# Mutating a nanobody against a BrnT family toxin

A loop glutamate, next to a tryptophan, is the most distinctive residue of this site on a BrnT family toxin from Oxalobacteraceae. The binder is a nanobody, and both chains are numbered sequentially, without an antibody numbering scheme.

Target sequence (possibly one domain of the protein): MQITFDPEKDKLNRRKHGVSLSRAMDFEWEHAVTWLDQRFEYGESRVCALGMIGVRLHFMAFVEKRGVLRIISLRKANVNEERRYAETT

Starting nanobody: QVQLVESGGGLVQAGGTLKLSCAASGSIENILTEAWYRQAPGKQRELVASISFAGSTKYADSVKGRFTISKDNAENTLYLRMNSLKPEDTAVYYCKARKFSGGSAVTYWGQGTQVTVSS

Folding the sequences together gives this model.
Amino acid sequence: MQITFDPEKDKLNRRKHGVSLSRAMDFEWEHAVTWLDQRFEYGESRVCALGMIGVRLHFMAFVEKRGVLRIISLRKANVNEERRYAETT
Amino acid sequence: QVQLVESGGGLVQAGGTLKLSCAASGSIENILTEAWYRQAPGKQRELVASISFAGSTKYADSVKGRFTISKDNAENTLYLRMNSLKPEDTAVYYCKARKFSGGSAVTYWGQGTQVTVSS
């Protein structure tokens, strides 16, 4: 599997969330929680994930195609997402 | 289906070194993470080390600085190099993989290999 992202989306993500999409390289998959995003409209399945990066829980949205994860957004988790992670793990 | 087969366990004196291998076969595309777990008699199975497809690693505090996880993608083999072994490291060691399929992660386990560290 490989990680990719659009440099322009990375700039927007850093501006909006203070996090580089490149931090997806440090995402802890061993204890990650994943689900399909029910809001996609054009045949592209988006996946949401909660997992640790360092000592902080993060939310990540991505598309998987043929072993390539295209990262759409990455940010620190909010309170509701922290609760979901605690209840699921 | 993913098959995981561990090897390299055995009896070793304290302070010694072992290298465990886990060969993966079958439908091994889309592996998100691979890990070593261990279970000592009378204890719960615990994470020893993990490595993501992107190369990010995590270690249990009890093994940091002594154990190293690595992956050979060409051989589809996961390794655990164990240095400075202690009697407390005695356990059955299990290989684990999580594979991404249909928007979720599916877990596979190996059968385990015994590591015994004598005083």
């Amino acid at each position: 599997m490989q990680i990719t992202f659009d440099p322009e989306k990375d700039k927007l993500n850093r501006r909006k969330h203070g996090v580089s999409l490149s931090r997806a390289m440090d995402f802890e998959w061993e204890h990650a929680v994943t689900w399909l995003d029910q809001r996609f409209e054009y045949g592209e399945s988006r996946v949401c994930a909660l997992g640790m990066i360092g000592v902080r829980l993060h939310f990540m949205a991505f598309v998987e195609k043929r072993g390539v994860l295209r990262i759409i957004s990455l940010r620190k988790a909010n309170v509701n997402e922290e609760r979901r992670y605690a209840e699921t793990t | 289906q993913v098959q995981l087969v561990e090897s390299g366990g055995g009896l070793v004196q304290a302070g010694g070194t072992l290298k465990l291998s886990c060969a993966a076969s079958g439908s091994i595309e889309n592996i998100l993470t691979e890990a070593w777990y261990r279970q000592a008699p009378g204890k719960q199975r615990e994470l020893v080390a993990s490595i993501s497809f992107a190369g990010s690693t995590k270690y249990a505090d009890s093994v940091k600085g002594r154990f190293t996880i690595s992956k050979d993608n060409a051989e589809n083999t996961l390794y655990l190099r164990m240095n400075s072994l202690k009697p407390e490291d005695t356990a059955v060691y299990y290989c684990k993989a999580r594979k991404f399929s249909g928007g979720s992660a599916v877990t596979y386990w190996g059968q385990g290999t015994q590591v015994t560290v004598s005083s």

The glutamate is target E30. It forms hydrogen bonds with nanobody T33 and Y37 and a salt bridge with nanobody K96. Beside it, target W29 and M1 offer a nonpolar surface to CDR1 and CDR2.

Every structure and binding outcome here comes from prediction, and nothing was measured. Each trial mutates the template, meaning the best nanobody so far, and is compared with it.

Trial 1. L32->M changes a CDR1 leucine that rests on target M1 and W29. The mutation is predicted to destabilize the complex severely, and no reliable pose emerges. Methionine is also nonpolar, so the patch may depend on leucine's branched, less flexible shape. The template keeps L32.

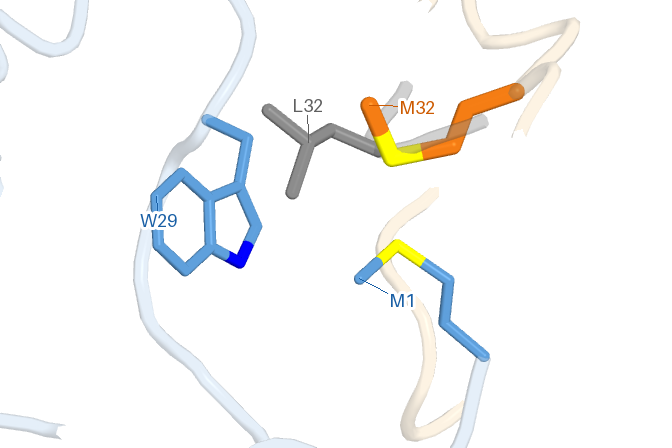
L32->M laid onto the template's pose near target M1 and W29, with the old side chain gray, the new one orange and target residues blue. These views use one predicted model apiece and draw its polar contacts as dashes; a bond that most other predictions lack is treated as absent in the text.

Trial 2. R98->V replaces a CDR3 arginine that lies against target E30 and hydrogen-bonds to the backbone of target W29, E30 and A32. The variant ranks worse. Valine only grazes W29, and although nanobody K96 gains a bond to the E30 backbone, this apparently cannot replace arginine's long reach and hydrogen-bond donors. R98 stays.

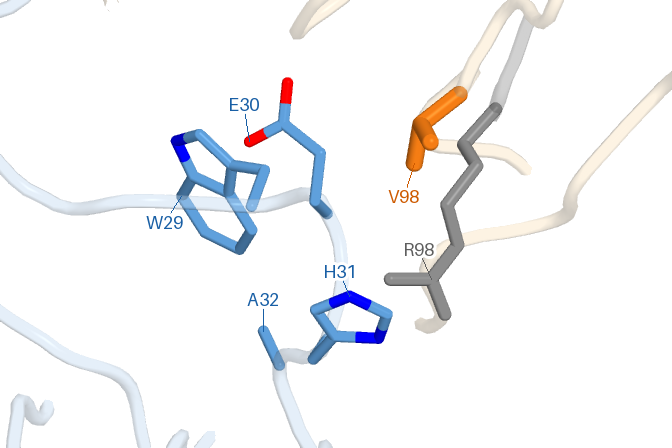
R98->V beside target W29, E30, H31 and A32.

Trial 3. A54->Y enlarges a CDR2 alanine that contacts target M25. It is predicted to be harmless, with no clear gain. Tyrosine keeps M25 and reaches target I3, suggesting spare room that is of little value to fill. The template is unchanged.

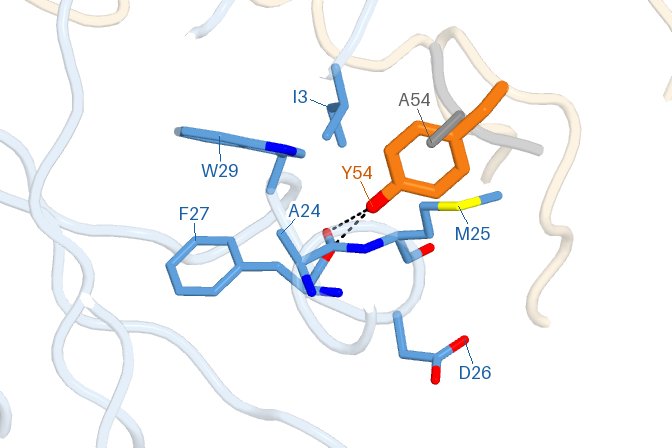
A54->Y with target I3, M25 and their neighbors.

Trial 4. S52->R alters a CDR2 serine in faint contact with target M25, F27 and W29. This ranks far worse and is discarded. The nanobody cannot be placed with confidence, perhaps because a long, charged side chain does not fit where serine sat.

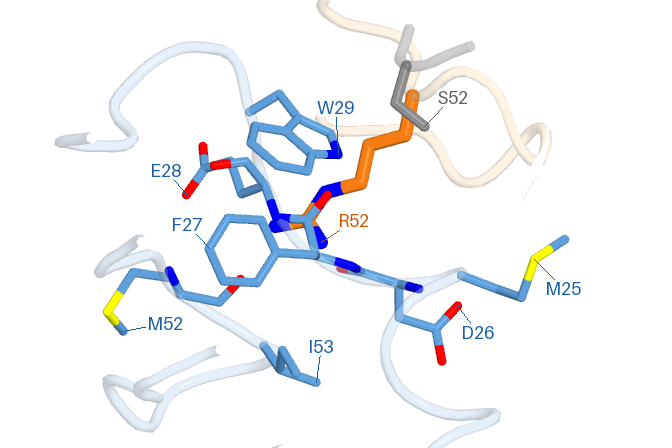
S52->R laid onto the template's pose near target M25, F27 and W29.

Trial 5. S104->T adds a methyl group to a CDR3 serine that just brushes target T34. The ranking is about the same. Threonine makes equally slight contact, so the methyl probably finds nothing to cover. S104 remains.

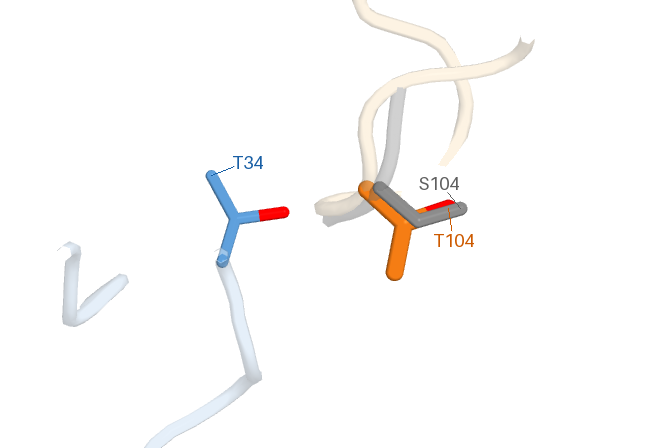
S104->T next to target T34.

Trial 6. S104->R gives that same serine, at the fringe of target T34, length and a positive charge. The predicted effect is neutral, and the template stands. Arginine also only skims T34, as expected if this side chain mostly faces solvent.

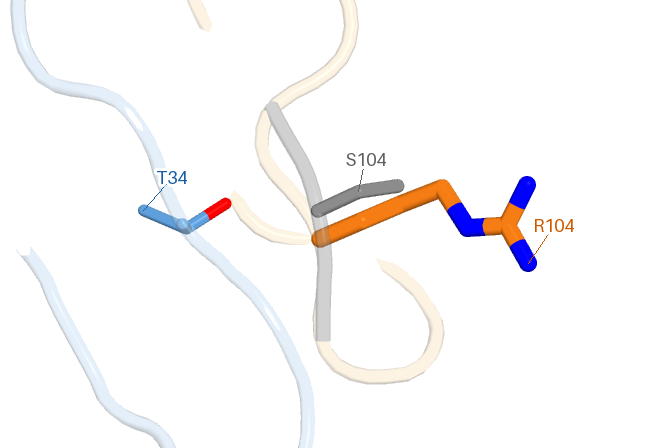
S104->R next to target T34.

Trial 7. T33->A shortens the CDR1 threonine that sits against target W29 and E30 and hydrogen-bonds to E30. It is predicted to be very harmful, leaving no dependable pose. The likely cause is loss of the hydroxyl, a good donor for the glutamate's carboxylate. T33 is retained.

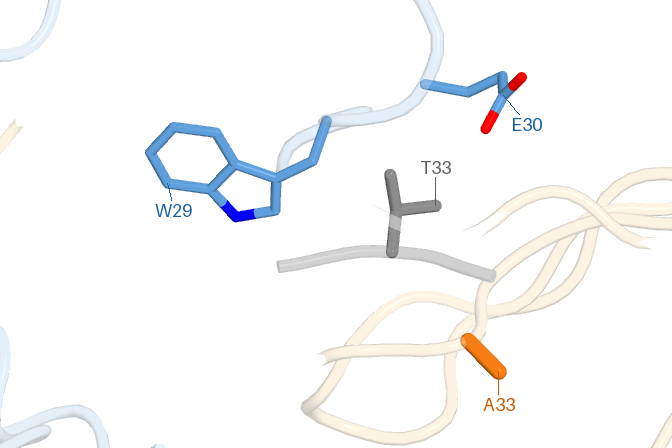
T33->A laid onto the template's pose near target W29 and E30.

Trial 8. T33->D and R98->L together replace the hydroxyl that bonds to target E30 and the arginine that grips the surrounding backbone. The pair ranks worse and is dropped. D33 makes only marginal contact with target E28, W29 and E30, while L98 lies on W29 and E30 without hydrogen bonds. Nanobody N30 gains bonds to target E64 and the G67 backbone. Repulsion between aspartate and E30 is plausible, but so is the loss of arginine's bonds.

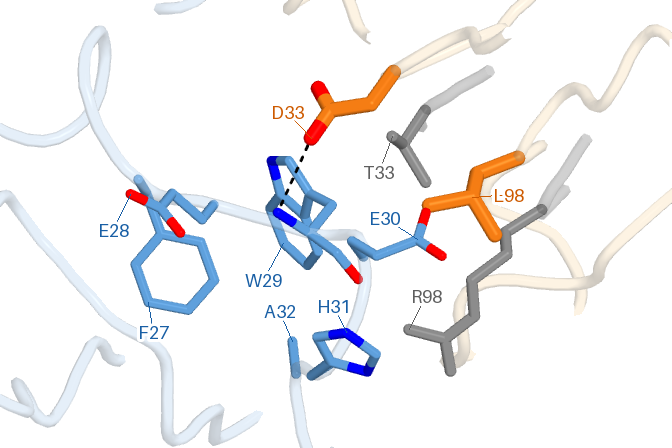
T33->D and R98->L along the target segment from F27 to A32.

Trial 9. T33->N changes the same partner of target E30, and F100->V shrinks a CDR3 phenylalanine lying on target V47, F62 and E64. Together they are predicted to destabilize the complex greatly, and neither is kept. No credible pose results. Asparagine may present its donor at an unsuitable distance, or valine may leave a gap.

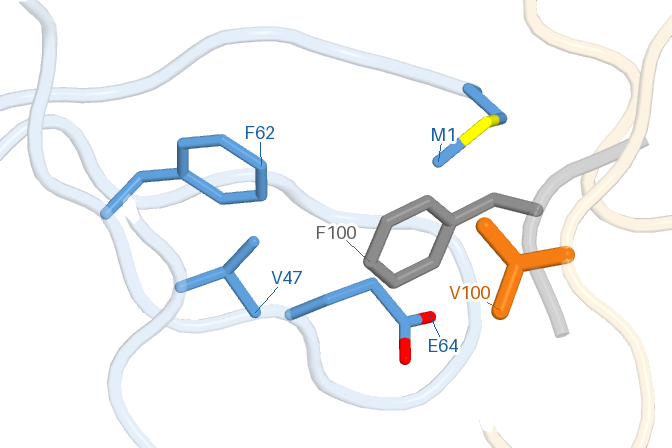
F100->V laid onto the template's pose near target M1, V47, F62 and E64.

Trial 10. S56->T modifies a CDR2 serine at the edge of target M25 and D26. The variant ranks level with the template, which stays. Threonine gains a hydrogen bond to the M25 backbone, but an exposed bond may do little more than replace one to water.

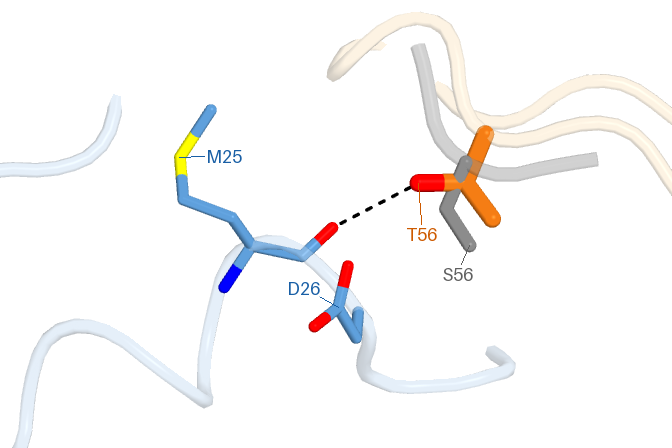
S56->T beside target M25 and D26.

Trial 11. A35->M lengthens a CDR1 alanine that only just reaches target E30. The result ranks much worse, with no trustworthy pose, so A35 is kept. Methionine may crowd the polar groups gathered around the glutamate.

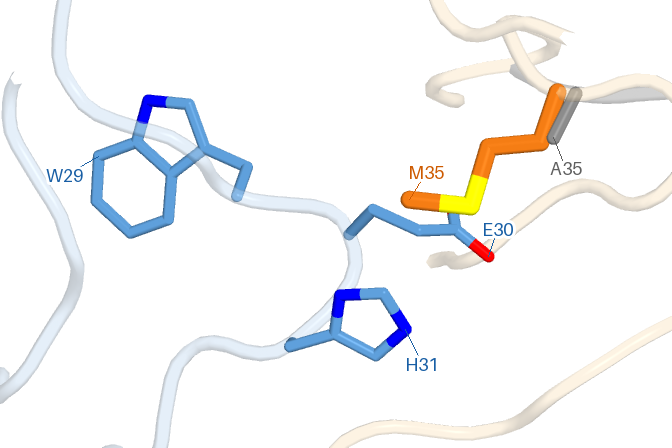
A35->M laid onto the template's pose near target W29, E30 and H31.

Trial 12. I31->T makes a CDR1 isoleucine smaller and more polar; the original scarcely meets target M1. The mutation is predicted to be strongly harmful and is rejected. The pose becomes uncertain, which so slight a contact does not explain. Isoleucine may instead support the shape of CDR1.

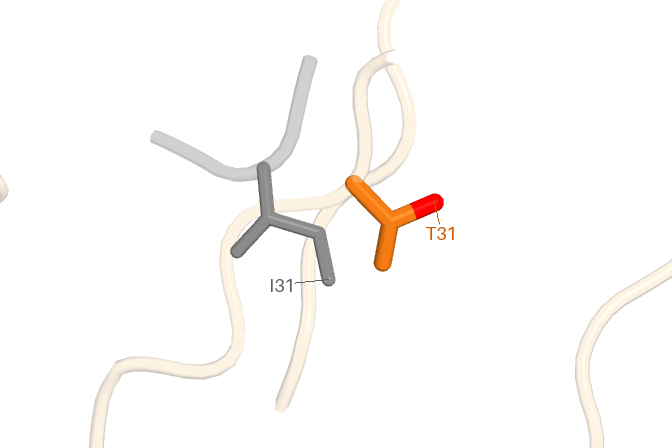
I31->T laid onto the template's pose, with no target residue close enough to be drawn.

Trial 13. N30->R and L32->M change two CDR1 residues on target M1, with the leucine also covering target W29. This combination ranks far worse, gives no reliable pose and is set aside. L32->M did the same alone, so the effect of arginine is unknown.

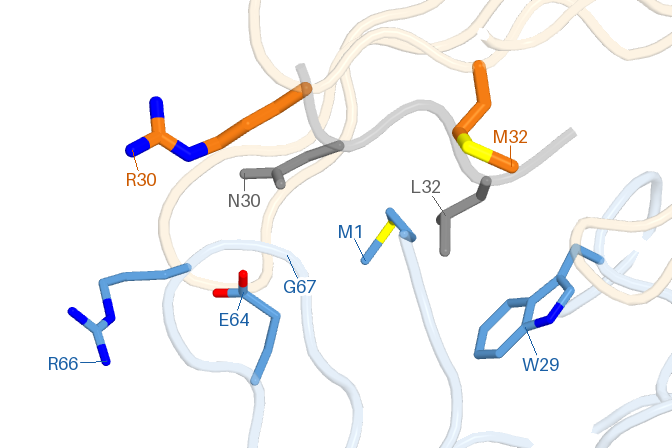
N30->R and L32->M laid onto the template's pose near target M1, W29, E64, R66 and G67.

Trial 14. In CDR3, K96->I replaces the lysine salt-bridged to target E30, and A105->I enlarges an alanine that grazes target T34. The pair is predicted to destabilize the complex and is not adopted. I105 settles against T34, but I96 hardly reaches E30. Nanobody R98 takes over the salt bridge while losing its bonds to the W29 and A32 backbone, and nanobody T33 loses its bond to E30. This disrupted network is the likely cost, though neither mutation is isolated.

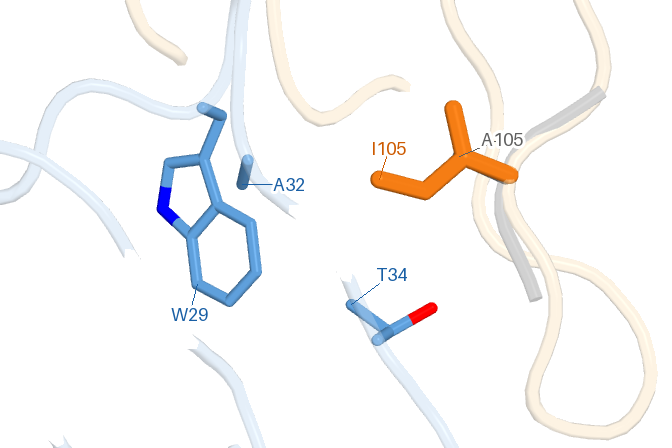
A105->I beside target W29, A32 and T34.

Trial 15. L32->K puts a charge in place of the leucine on target M1 and W29, while S104->I changes the serine near target T34. The predicted harm is large, and the template is unchanged. There is no convincing pose. Lysine on a nonpolar patch is the likelier culprit, since position 104 has tolerated other changes.

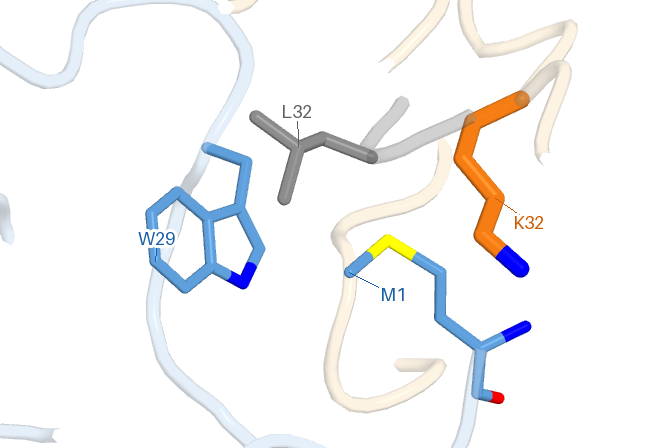
L32->K laid onto the template's pose near target M1 and W29.

Trial 16. S104->G removes the side chain that brushes target T34. It is predicted to be harmless but no improvement, so serine stays. Glycine remains in faint contact with T34, again suggesting that this side chain contributes little.

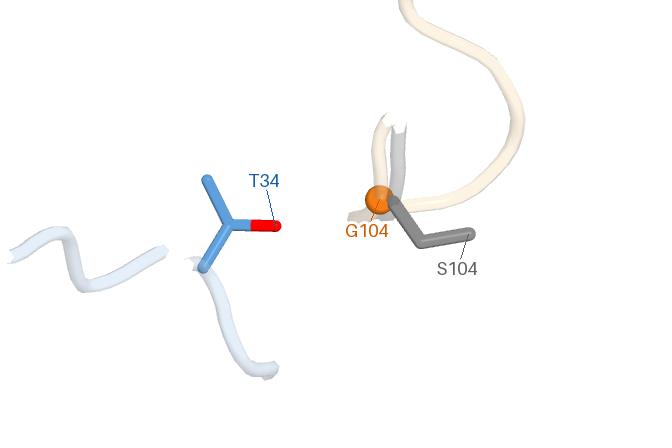
S104->G next to target T34.

Trial 17. S52->T adds bulk near target M25, F27 and W29, and F100->G removes the ring from target V47, F62 and E64. The variant ranks far worse and is discarded. With no reliable pose, crowding at 52 cannot be distinguished from lost packing or a looser loop at 100.

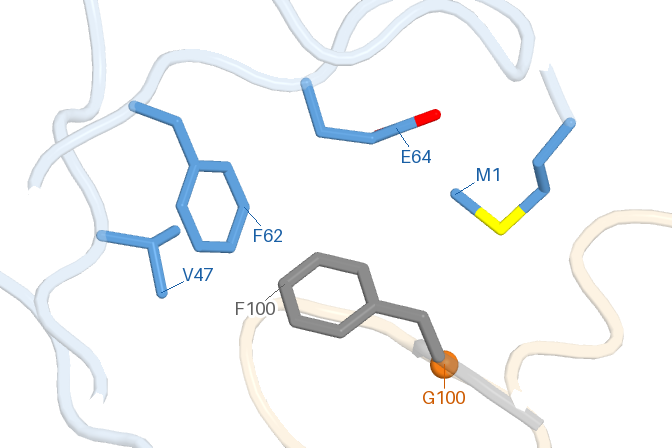
F100->G laid onto the template's pose near target M1, V47, F62 and E64.

Trial 18. A105->L extends the CDR3 alanine that lightly touches target T34. The mutation is predicted to stabilize the complex, and this variant becomes the template. Leucine lies against both target A32 and T34. That added contact may explain the gain, though it does not show that bulk is required here.

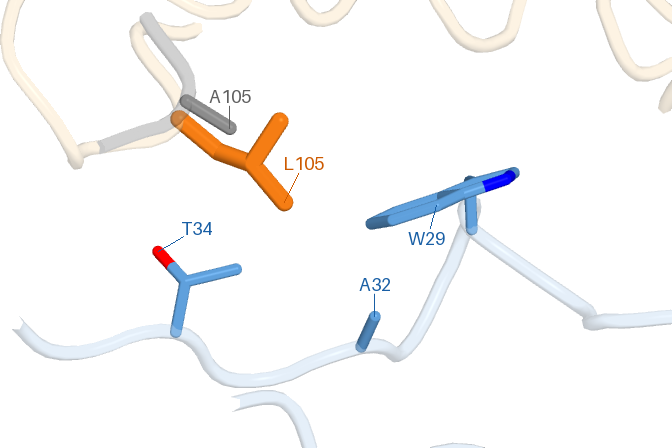
A105->L beside target W29, A32 and T34.

Trial 19. T33->S trims the threonine that contacts target W29 and bonds to E30, and L105->S replaces the leucine on target A32 and T34. The pair ranks better, and both mutations are carried forward. S33 preserves the contacts and the hydrogen bond, while S105 only skims T34. Nanobody S56 now meets target D26 and F100 reaches target M1, while R98 no longer lies against E30 but keeps its backbone bonds. A smaller residue at 33 may let the loops seat differently, but neither mutation can be credited alone.

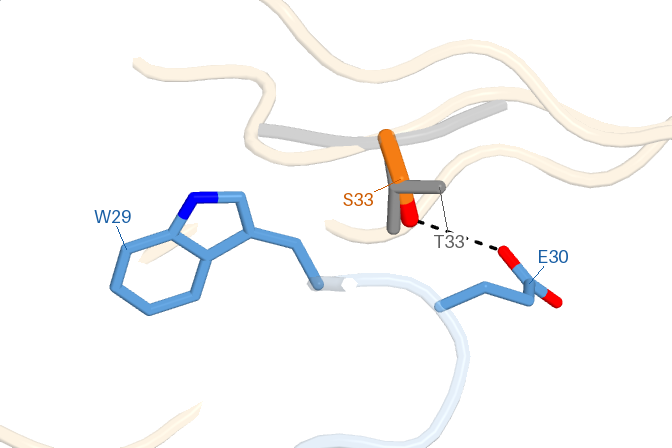
T33->S beside target W29 and E30.

The best design overall comes from trial 19 and differs from the start by T33->S and A105->S. It ranks far better than the start, and its interface is predicted with confidence.

Final nanobody: QVQLVESGGGLVQAGGTLKLSCAASGSIENILSEAWYRQAPGKQRELVASISFAGSTKYADSVKGRFTISKDNAENTLYLRMNSLKPEDTAVYYCKARKFSGGSSVTYWGQGTQVTVSS

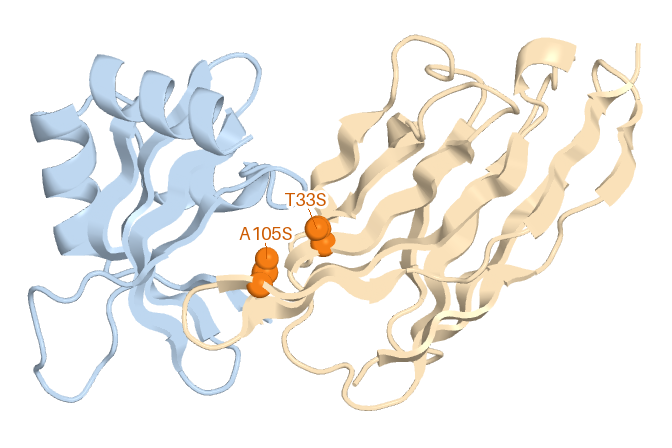
The final complex, with the target pale blue, the nanobody pale orange and the side chains that differ from the start as orange spheres.

For this target, the predictions favor surrounding E30 with hydrogen-bond donors and positive charge. On the nanobody, that means a small hydroxyl side chain at 33, lysine at 96, and arginine at 98 to hold the target's loop backbone. Nanobody Y37 also bonds to E30, and K58 pairs with target E28, though neither was varied.

The nonpolar surface appears to want leucine at nanobody position 32, against target M1 and W29. Aromatic rings add further packing: nanobody F53, never mutated, covers the target's N-terminus, W29 and L69, and F100, changed only in paired mutations, covers target M1, V47, F62 and E64.

The predictions argue against losing the hydroxyl at nanobody position 33, making 96 or 98 nonpolar, placing long side chains at 35 or 52, or replacing I31 with threonine. Positions 54, 56 and 104 accept the single mutations tried without gaining from them, and both leucine and serine at 105 appear in better-ranking designs.